The starting design was an antibody Fv, made of heavy-chain (HC) and light-chain (LC) variable domains, modelled against an ArsR family transcriptional regulator from Actinomycetes.

Target sequence: MSADAVFAALGDPTRRHIVETLAAAPATATVLSKDLPMSRQAVAKHLAMLSAAELVSAERRGRETLYTLRLEPLREVTRWVETVGDEWADRLSRLERAIRD

Starting design: VH: DVQLQESGPSLVKPSQTLSLTCSVTGDSLSSLAWSWIRKFPGNRLEYMGYVFFSGRTNYNPSLKSRISITRDTSKNQYYLDLNSVTTEDTATYYCANGELEYWGQGTLVTVSA VL: DIVLTQSPATLSVTPGNSVSLSCRASQSIEFFLHWYQQKSHESPRLLIKFDDKLASGIPSRFSGSGSGTDFTLSINSVETEDFGMYFCQQTYSSPTTFGGGTKLEIK

Folding the sequences together gives this model.
Amino acid sequence: MSADAVFAALGDPTRRHIVETLAAAPATATVLSKDLPMSRQAVAKHLAMLSAAELVSAERRGRETLYTLRLEPLREVTRWVETVGDEWADRLSRLERAIRD
Amino acid sequence: DVQLQESGPSLVKPSQTLSLTCSVTGDSLSSLAWSWIRKFPGNRLEYMGYVFFSGRTNYNPSLKSRISITRDTSKNQYYLDLNSVTTEDTATYYCANGELEYWGQGTLVTVSA
Amino acid sequence: DIVLTQSPATLSVTPGNSVSLSCRASQSIEFFLHWYQQKSHESPRLLIKFDDKLASGIPSRFSGSGSGTDFTLSINSVETEDFGMYFCQQTYSSPTTFGGGTKLEIK
């Protein structure tokens, strides 16, 4: 698992917008392009980058591809953030107890 | 699995603001967007809007001047405010996730003088 | 807004028989059509997503078909638990919209 790949994929504001849109419902590049100031082809390129980071899955549906957000890579990032936060909370609690004593 | 529960007043007077809360329990990472839907007498459903985990919103244009959907991530709660209600806003209000796979039980709100 | 017209408004059926419910869109919505069931005193329940994909936990006697503007929900061998309201929903264009519903009732 690479949190680095997820952060790299989400560094672009368009890809974050796409992720937020897919969080509401699966969509095709055609549907996504209705709300973005770019061509369907440019949207498809962003979706390929998200797919390479395993943030979306793709299903062929006739001539279209339906994209669905994958939550597992996001959960991995969340777990990492929580781990760092828990470590800092533990350090603060030990300091707090030492000051009282 | 995620569970949703609507809460708020069942009676609101015309011209007031209808305010509802959606409490979410279970796996909060299973959805990143949360919706409000209402069902009028006569079985007509209307999608009202959603809020992303980031706070960004998307509203039905028919309600855009009156609706506000907000969140409190620390409480895992999502809120609906509908301003300047009339008797035509009498409906059962539901919260749901973005894909409308998980729904709350619904709460009937009556707007009456 | 995209209008979804469901027909018939009410459908009476004897358990064991099969039925088809219609949903027609005012413009093409490709395959972005979903079906919900709502029984008395219950919340809507997702049955079919994206025209023909059975939602998790839904019996295989339910199926969807169609594309573009004309969509059908089929229930093979209706059971007593199937009576209630059925709604279609489109997610092709914002705002998402619902059909007016079909009531499935016992004959």
């Amino acid at each position: 698992m690479s949190a680095d790949a997820v952060f790299a994929a989400l560094g672009d504001p368009t890809r974050r917008h796409i992720v937020e849109t897919l969080a509401a419902a699966p969509a095709t590049a055609t549907v996504l392009s209705k709300d973005l100031p770019m061509s369907r082809q440019a949207v498809a390129k962003h979706l390929a980058m998200l797919s390479a980071a395993e943030l979306v899955s793709a299903e062929r549906r006739g001539r279209e591809t339906l994209y669905t957000l994958r939550l597992e890579p996001l959960r991995e990032v969340t777990r990492w953030v929580e781990t760092v936060g828990d470590e800092w909370a533990d350090r603060l609690s030990r300091l707090e107890r030492a000051i009282r004593d | 699995d995620v569970q949703l529960q609507e809460s708020g007043p069942s009676l609101v007077k015309p011209s007031q603001t209808l305010s509802l809360t959606c409490s979410v329990t279970g796996d909060s990472l299973s959805s990143l967007a949360w919706s409000w839907i209402r069902k009028f007498p006569g079985n007509r459903l209307e999608y009202m809007g959603y809020v992303f985990f980031s706070g960004r919103t998307n509203y039905n244009p028919s309600l855009k001047s009156r609706i506000s959907i907000t969140r409190d991530t620390s409480k895992n709660q999502y809120y609906l405010d509908l301003n300047s209600v009339t008797t035509e806003d009498t409906a059962t209000y539901y919260c749901a996730n973005g894909e409308l796979e998980y729904w709350g039980q619904g709460t009937l709100v009556t707007v009456s003088a | 807004d995209i209008v979804l017209t469901q027909s018939p408004a009410t459908l009476s059926v004897t358990p064991g028989n099969s039925v088809s419910l219609s949903c027609r869109a005012s413009q093409s919505i490709e395959f972005f059509l979903h079906w919900y069931q709502q029984k008395s005193h219950e919340s809507p329940r997702l049955l079919i997503k994206f025209d023909d994909k059975l939602a998790s936990g839904i019996p295989s006697r339910f199926s969807g078909s169609g594309s573009g503007t004309d969509f059908t929900l089929s229930i093979n061998s209706v059971e007593t638990e199937d009576f209630g309201m059925y709604f279609c929903q489109q997610t092709y264009s914002s705002p998402t919209t619902f059909g007016g519903g079909t009531k499935l009732e016992i004959k």

Numbering is sequential along each chain, not by an antibody scheme; binder residues are marked HC or LC, and unmarked residues are the target's. The HC lay against the helical face carrying Glu20, Ala23, Ala24, Leu71 and Arg75. The LC covered the Pro26 to Thr28 loop, the adjoining helix at Val31 and Lys34, and the strands bearing Glu59, Arg61, Glu64 and Leu66. All structures and binding effects described here are computed estimates, plausible but never measured. Each mutant was built from, and compared with, the best design up to that point, termed the parent.

LC D51W replaced a CDR-L2 aspartate that only grazed Arg61. Predicted recognition of the target was far poorer than in the parent. No reliable binding pose emerged, so contacts could not explain the result. The large indole may have crowded the loop, whose neighbouring residues engaged Arg61 and Glu59.

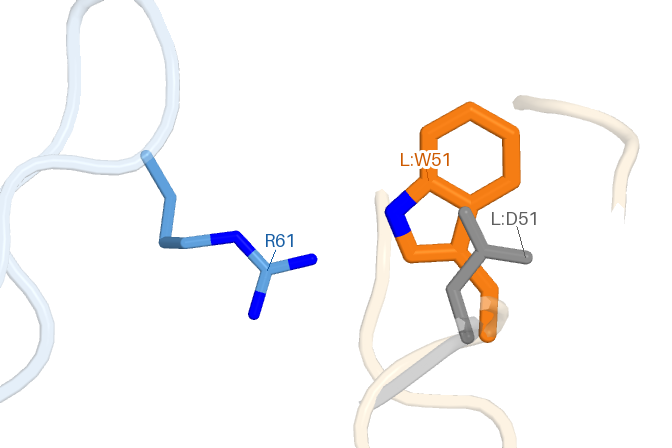
LC D51W near Arg61, with the old side chain in gray, the new one in orange and target residues in blue. The close-ups each come from a single predicted structure, whose polar contacts are dashed; the text goes by what most predictions agree on, which may be fewer bonds.

HC L32I altered a CDR-H1 leucine that rested against Ala23 and Leu71. According to the model, the substitution likely diminished binding severely. The mutant could not be placed on the target with confidence. Isoleucine matches leucine in size but branches closer to the backbone, which suggests that shape mattered here as well as hydrophobicity.

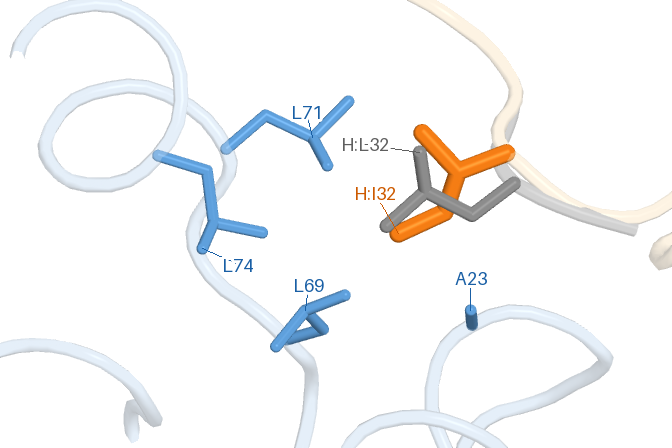
HC L32I with Ala23, Leu69, Leu71 and Leu74.

LC F32I removed a CDR-L1 ring that lay across Ala27, Thr28, Val31 and Leu66. The predicted association was on par with that of the parent, which was retained. LC Ile32 only brushed Thr28 and Val31, but LC Phe31 gained packing on Thr28, LC Glu30 on Glu64 and HC Glu99 on Ala25. These contacts may have compensated for the missing ring.

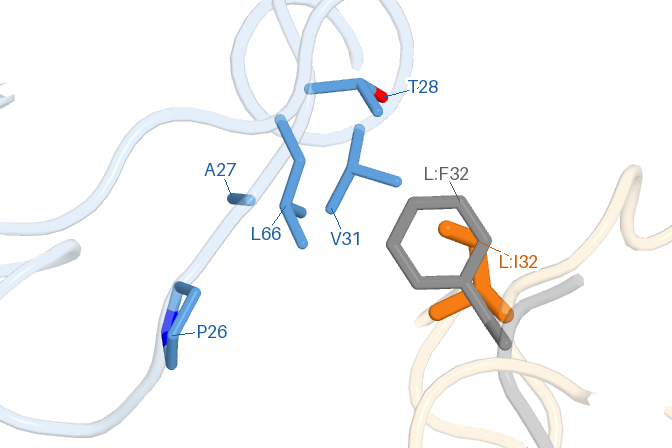
LC F32I with Pro26, Ala27, Thr28, Val31 and Leu66.

HC R56H exchanged a CDR-H2 arginine that formed a salt bridge with Glu20. It gave an improved predicted affinity, and the mutant became the parent. HC His56 both hydrogen-bonded to Glu20 and packed against it. HC Leu32 shifted from Ala23 to Leu74, and HC Ala33 from Ala24 to Ala23. A compact ring may have let the HC seat more closely than the long, flexible arginine did.

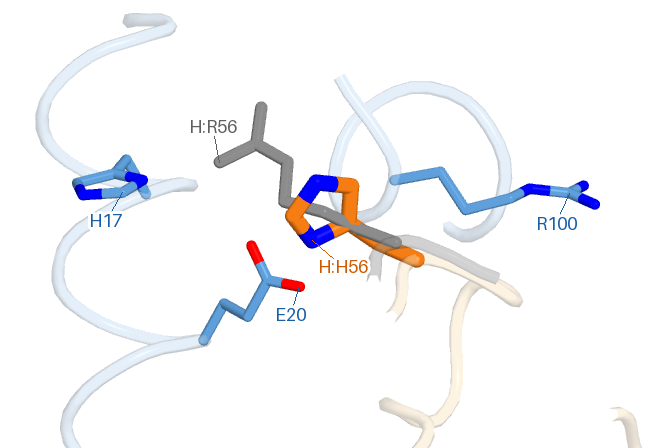
HC R56H with His17, Glu20 and Arg100.

LC E30Q neutralized a CDR-L1 glutamate lying close to the like-charged Glu64. With this substitution, the target was expected to be held equally tightly, and it was not adopted. LC Gln30 made only marginal contact with Thr28 and Glu64. The repulsion was probably weak, as is common between exposed side chains that can turn toward solvent.

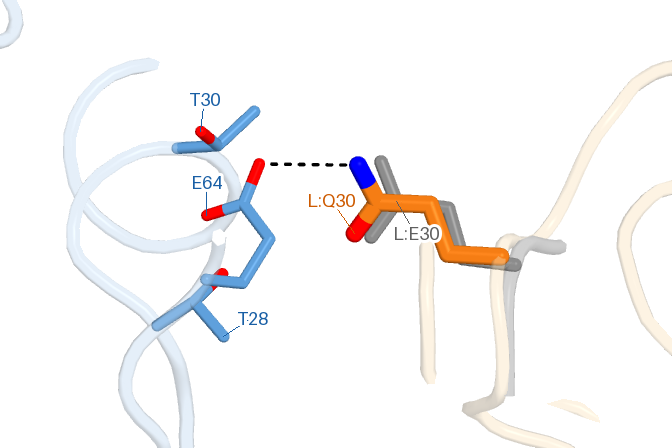
LC E30Q with Thr28, Thr30 and Glu64.

HC S30K lengthened a CDR-H1 serine that was in slight contact with Leu71 and Arg75. Against the parent, the mutant was predicted to bind better, and it was carried forward. HC Lys30 itself only grazed Leu71. Elsewhere, HC Tyr50 gained a hydrogen bond and packing with Glu20, LC Thr91 packed on Ala25, and HC Leu29 lost a backbone hydrogen bond to Arg75. The benefit was presumably indirect, since the lysine's own contacts did not account for it.

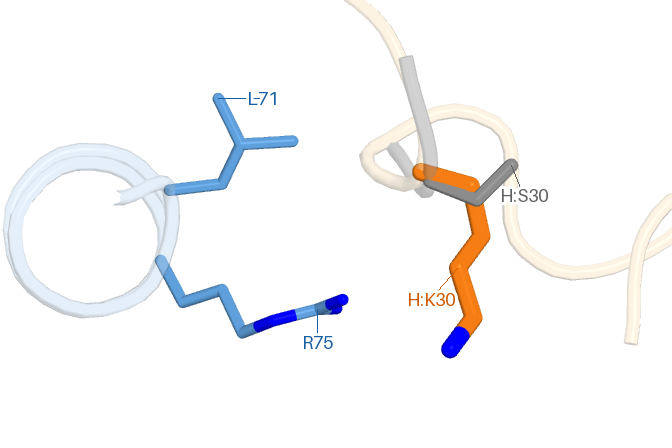
HC S30K with Leu71 and Arg75.

HC G98S added a side chain to a CDR-H3 glycine at the edge of contact with Ala23 and Ala24. In this mutant, modelled recognition was poorer than in the parent. HC Ser98 packed on Ala24 and hydrogen-bonded to its backbone, and new packing joined HC Leu32 to Ala23 and LC Phe31 to Thr28. However, HC Leu32 left Leu69 and Leu74, and HC Ala33 left Ala23. The local hydrogen bond apparently came at the cost of more valuable hydrophobic packing.

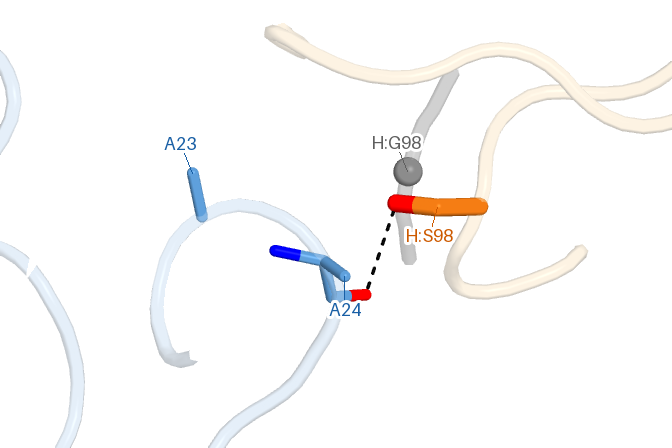
HC G98S with Ala23 and Ala24.

HC L29A shortened a CDR-H1 leucine that lay against Arg75. The model indicated that this likely weakened binding. HC Ala29 scarcely reached Leu71 or Arg75. Hydrogen bonds from HC Tyr50 to Glu20 and LC Tyr92 to Lys34 were lost, as was LC Thr91 packing on Ala25, although HC Glu99 gained a backbone bond to Ala24 and LC Tyr92 packed on Lys34. A methyl group was probably too small to cover the aliphatic stem of the arginine.

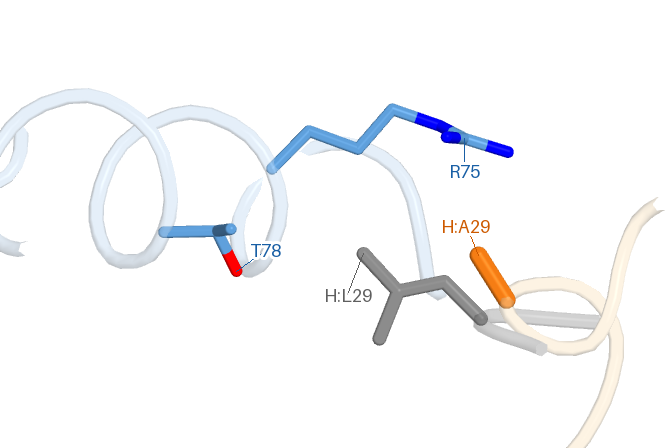
HC L29A with Arg75 and Thr78.

HC S31D introduced a negative charge at a CDR-H1 serine that lightly touched Ala23 and Leu71. The computed association was strongly disfavored relative to the parent. No dependable pose was obtained, leaving the cause uncertain. A carboxylate beside these nonpolar residues may have had to shed water without finding a compensating partner.

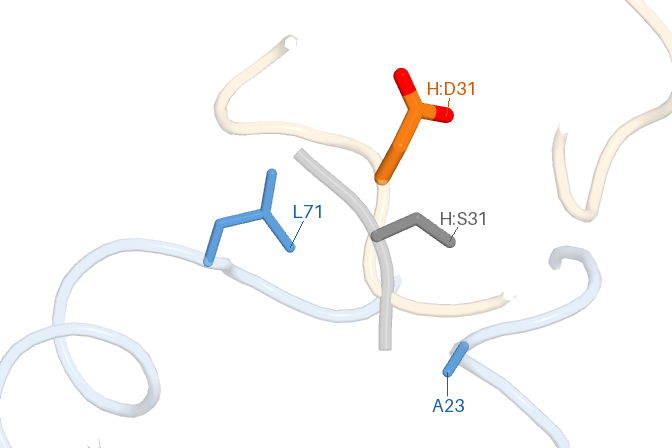
HC S31D with Ala23 and Leu71.

HC E99Y replaced a CDR-H3 glutamate that packed on Pro26. The predicted affinity was improved, and this mutant became the parent. HC Tyr99 packed along Ala23, Ala24, Ala25, Pro26 and Thr68 and hydrogen-bonded to the backbone of Leu22 and Leu69. HC Tyr50 lost its contacts with Glu20, while HC His56 gained packing there. Tyrosine likely suited this niche between helix, loop and strand because its ring could cover small nonpolar residues while its hydroxyl reached the main chain.

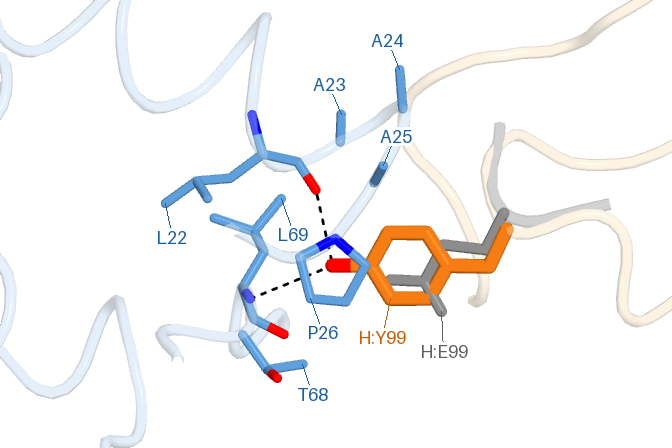
HC E99Y with Leu22, Ala23, Ala24, Ala25, Pro26, Thr68 and Leu69.

LC E30Q was then examined in the new parent, where LC Glu30 still sat near the negative charge of Glu64. The target was predicted to be held just as tightly, and the glutamate was kept. LC Gln30 only skirted Glu64. Agreement between the two backgrounds suggested that this charge pairing cost little.

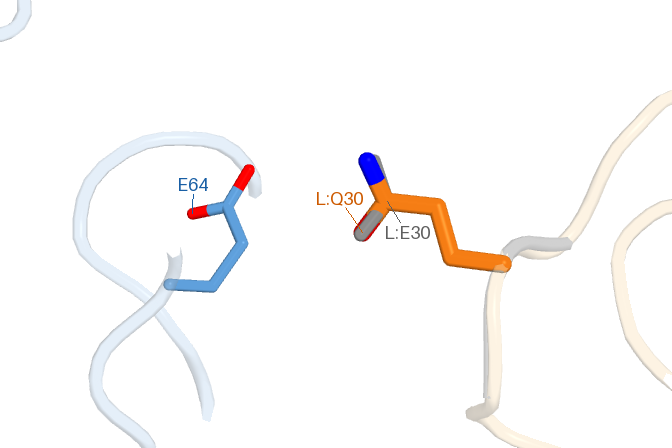
LC E30Q with Glu64.

LC Y92F removed the hydroxyl from a CDR-L3 tyrosine that packed on Val31 and made a backbone hydrogen bond with Lys34. Predicted binding was equivalent to that of the parent, which stayed in place. LC Phe92 preserved both interactions and also packed on Lys34, and HC Leu29 regained its backbone bond to Arg75. The ring and main chain evidently sufficed without the hydroxyl.

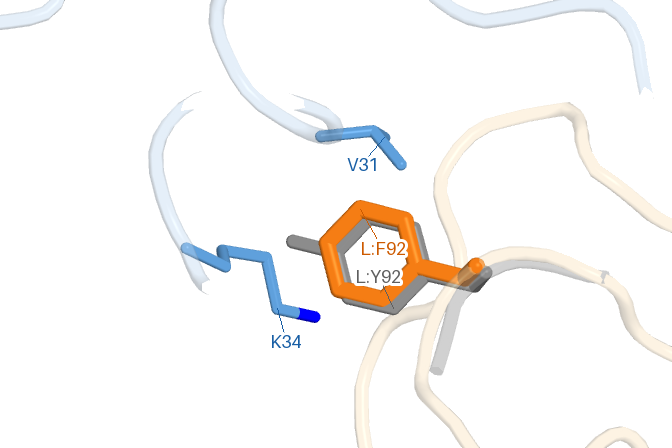
LC Y92F with Val31 and Lys34.

HC D27Q replaced a CDR-H1 aspartate that was salt-bridged to Arg75. Recognition of the target was predicted to be poorer than in the parent. HC Gln27 made no persistent contact, and HC Tyr99 lost its hydrogen bond to the Leu69 backbone. The ion pair probably anchored this edge of the interface in a way the longer, neutral amide could not.

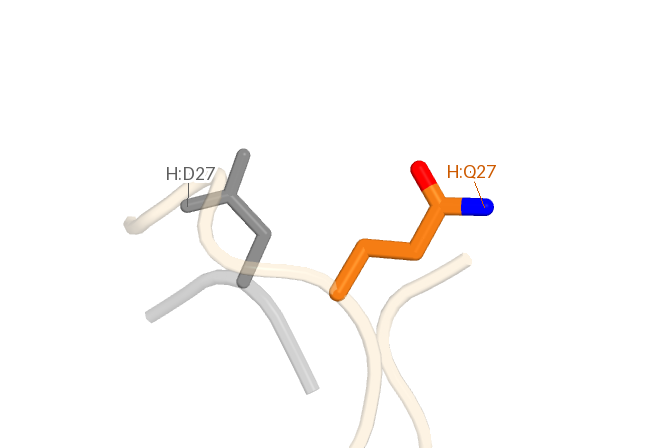
HC D27Q, with the old binder laid onto the new pose and no target residue close enough to be drawn.

LC T91H enlarged a CDR-L3 threonine that rested on Ala25. From the model, this substitution likely reduced binding. LC His91 kept the Ala25 contact and added a hydrogen bond to the Pro26 backbone, so the contacts did not explain the decline. The larger polar ring may have been awkward to accommodate against the loop.

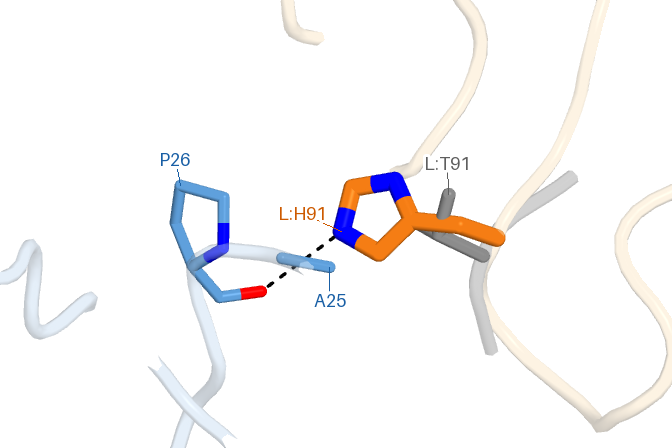
LC T91H with Ala25 and Pro26.

LC S93N changed a CDR-L3 serine lying just within reach of Lys34. For this mutant, the modelled association was on par with that of the parent, and the serine was retained. LC Asn93 formed a hydrogen bond to Lys34. Such a bond to an exposed lysine probably did little more than replace one with water.

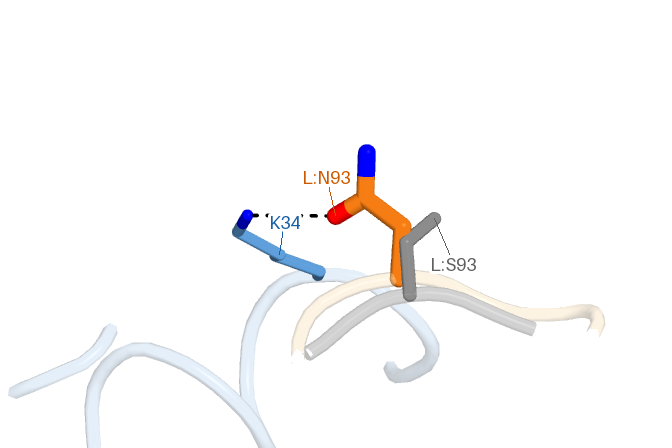
LC S93N with Lys34.

LC D52E extended a CDR-L2 aspartate that formed a salt bridge with Arg61. The predicted affinity was conserved, and the parent was unchanged. LC Glu52 maintained the bridge, presumably because the flexible arginine could meet a carboxylate at either length.

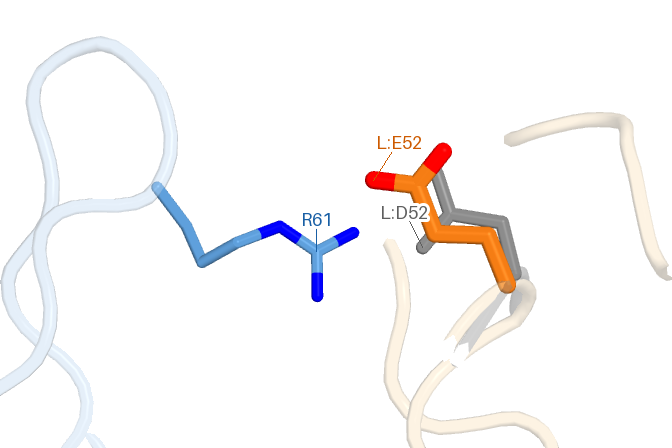
LC D52E with Arg61.

HC L29F placed an aromatic ring where leucine packed against Arg75. The mutant was expected to hold the target equally tightly and was not carried forward. HC Phe29 packed on Arg75 in turn, while HC Leu32 lost contact with Leu69. Taken with HC L29A, this suggested that the position needed hydrophobic bulk but gained nothing beyond leucine.

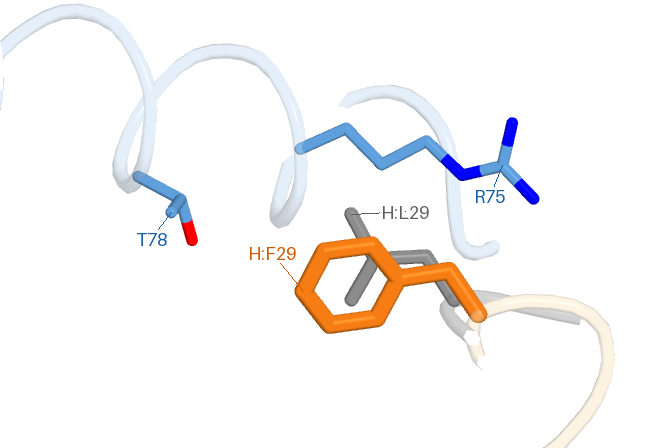
HC L29F with Arg75 and Thr78.

HC Y99A truncated the tyrosine that spanned Ala23 to Pro26 and Thr68 and bonded to the backbone of Leu22 and Leu69. Compared with the parent, predicted binding was worse. HC Ala99 retained only glancing contact with Ala23 and Ala24. The earlier gain at this position therefore seemed to come from the tyrosine side chain, and not merely from removal of the glutamate's charge.

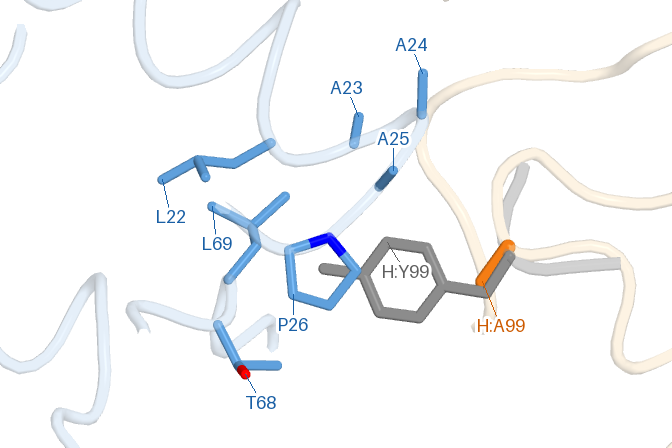
HC Y99A with Leu22, Ala23, Ala24, Ala25, Pro26, Thr68 and Leu69.

The best design overall carried HC S30K, R56H and E99Y, with the LC unchanged. It was predicted to bind far better than the starting design, although its interface was modelled with only moderate confidence.

Final design: VH: DVQLQESGPSLVKPSQTLSLTCSVTGDSLKSLAWSWIRKFPGNRLEYMGYVFFSGHTNYNPSLKSRISITRDTSKNQYYLDLNSVTTEDTATYYCANGYLEYWGQGTLVTVSA VL: DIVLTQSPATLSVTPGNSVSLSCRASQSIEFFLHWYQQKSHESPRLLIKFDDKLASGIPSRFSGSGSGTDFTLSINSVETEDFGMYFCQQTYSSPTTFGGGTKLEIK

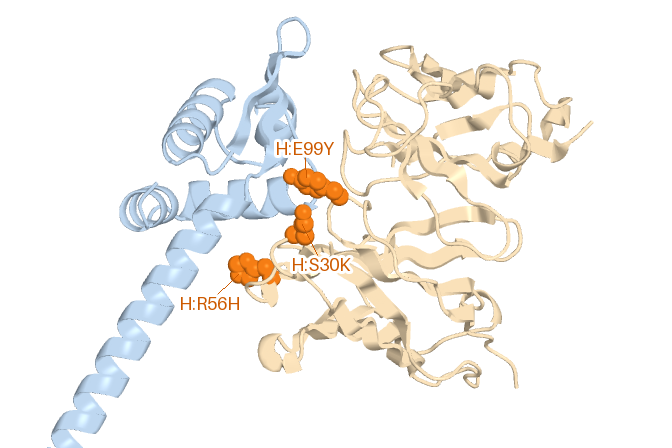
The final complex, with the target in pale blue, the binder in pale orange and the side chains that differ from the start as orange spheres.

The predictions favored a binder that gripped the nonpolar surface from Ala23 to Pro26 and the neighbouring leucines, chiefly through the HC. They favored tyrosine at HC 99 to fill the niche and bond to the target backbone, leucine at HC 32 against Leu69, Leu71 and Leu74, and histidine over arginine at HC 56 facing Glu20. Arg75 was best met by aspartate at HC 27 together with a bulky hydrophobic residue at HC 29. Lysine was preferred to serine at HC 30, apparently for indirect reasons.

The LC contacts were more permissive in the models. Either acid served at LC 52 opposite Arg61, either tyrosine or phenylalanine at LC 92 over Val31, and either phenylalanine or isoleucine at LC 32. Removing the charge near Glu64 or adding a hydrogen bond to Lys34 brought no predicted gain. The predictions argued most strongly against tryptophan at LC 51, isoleucine at HC 32 and aspartate at HC 31. They also disfavored trimming HC 29 or HC 99 to alanine, giving up the Arg75 salt bridge, and enlarging HC Gly98 or LC Thr91, even when the larger residue offered a new hydrogen bond.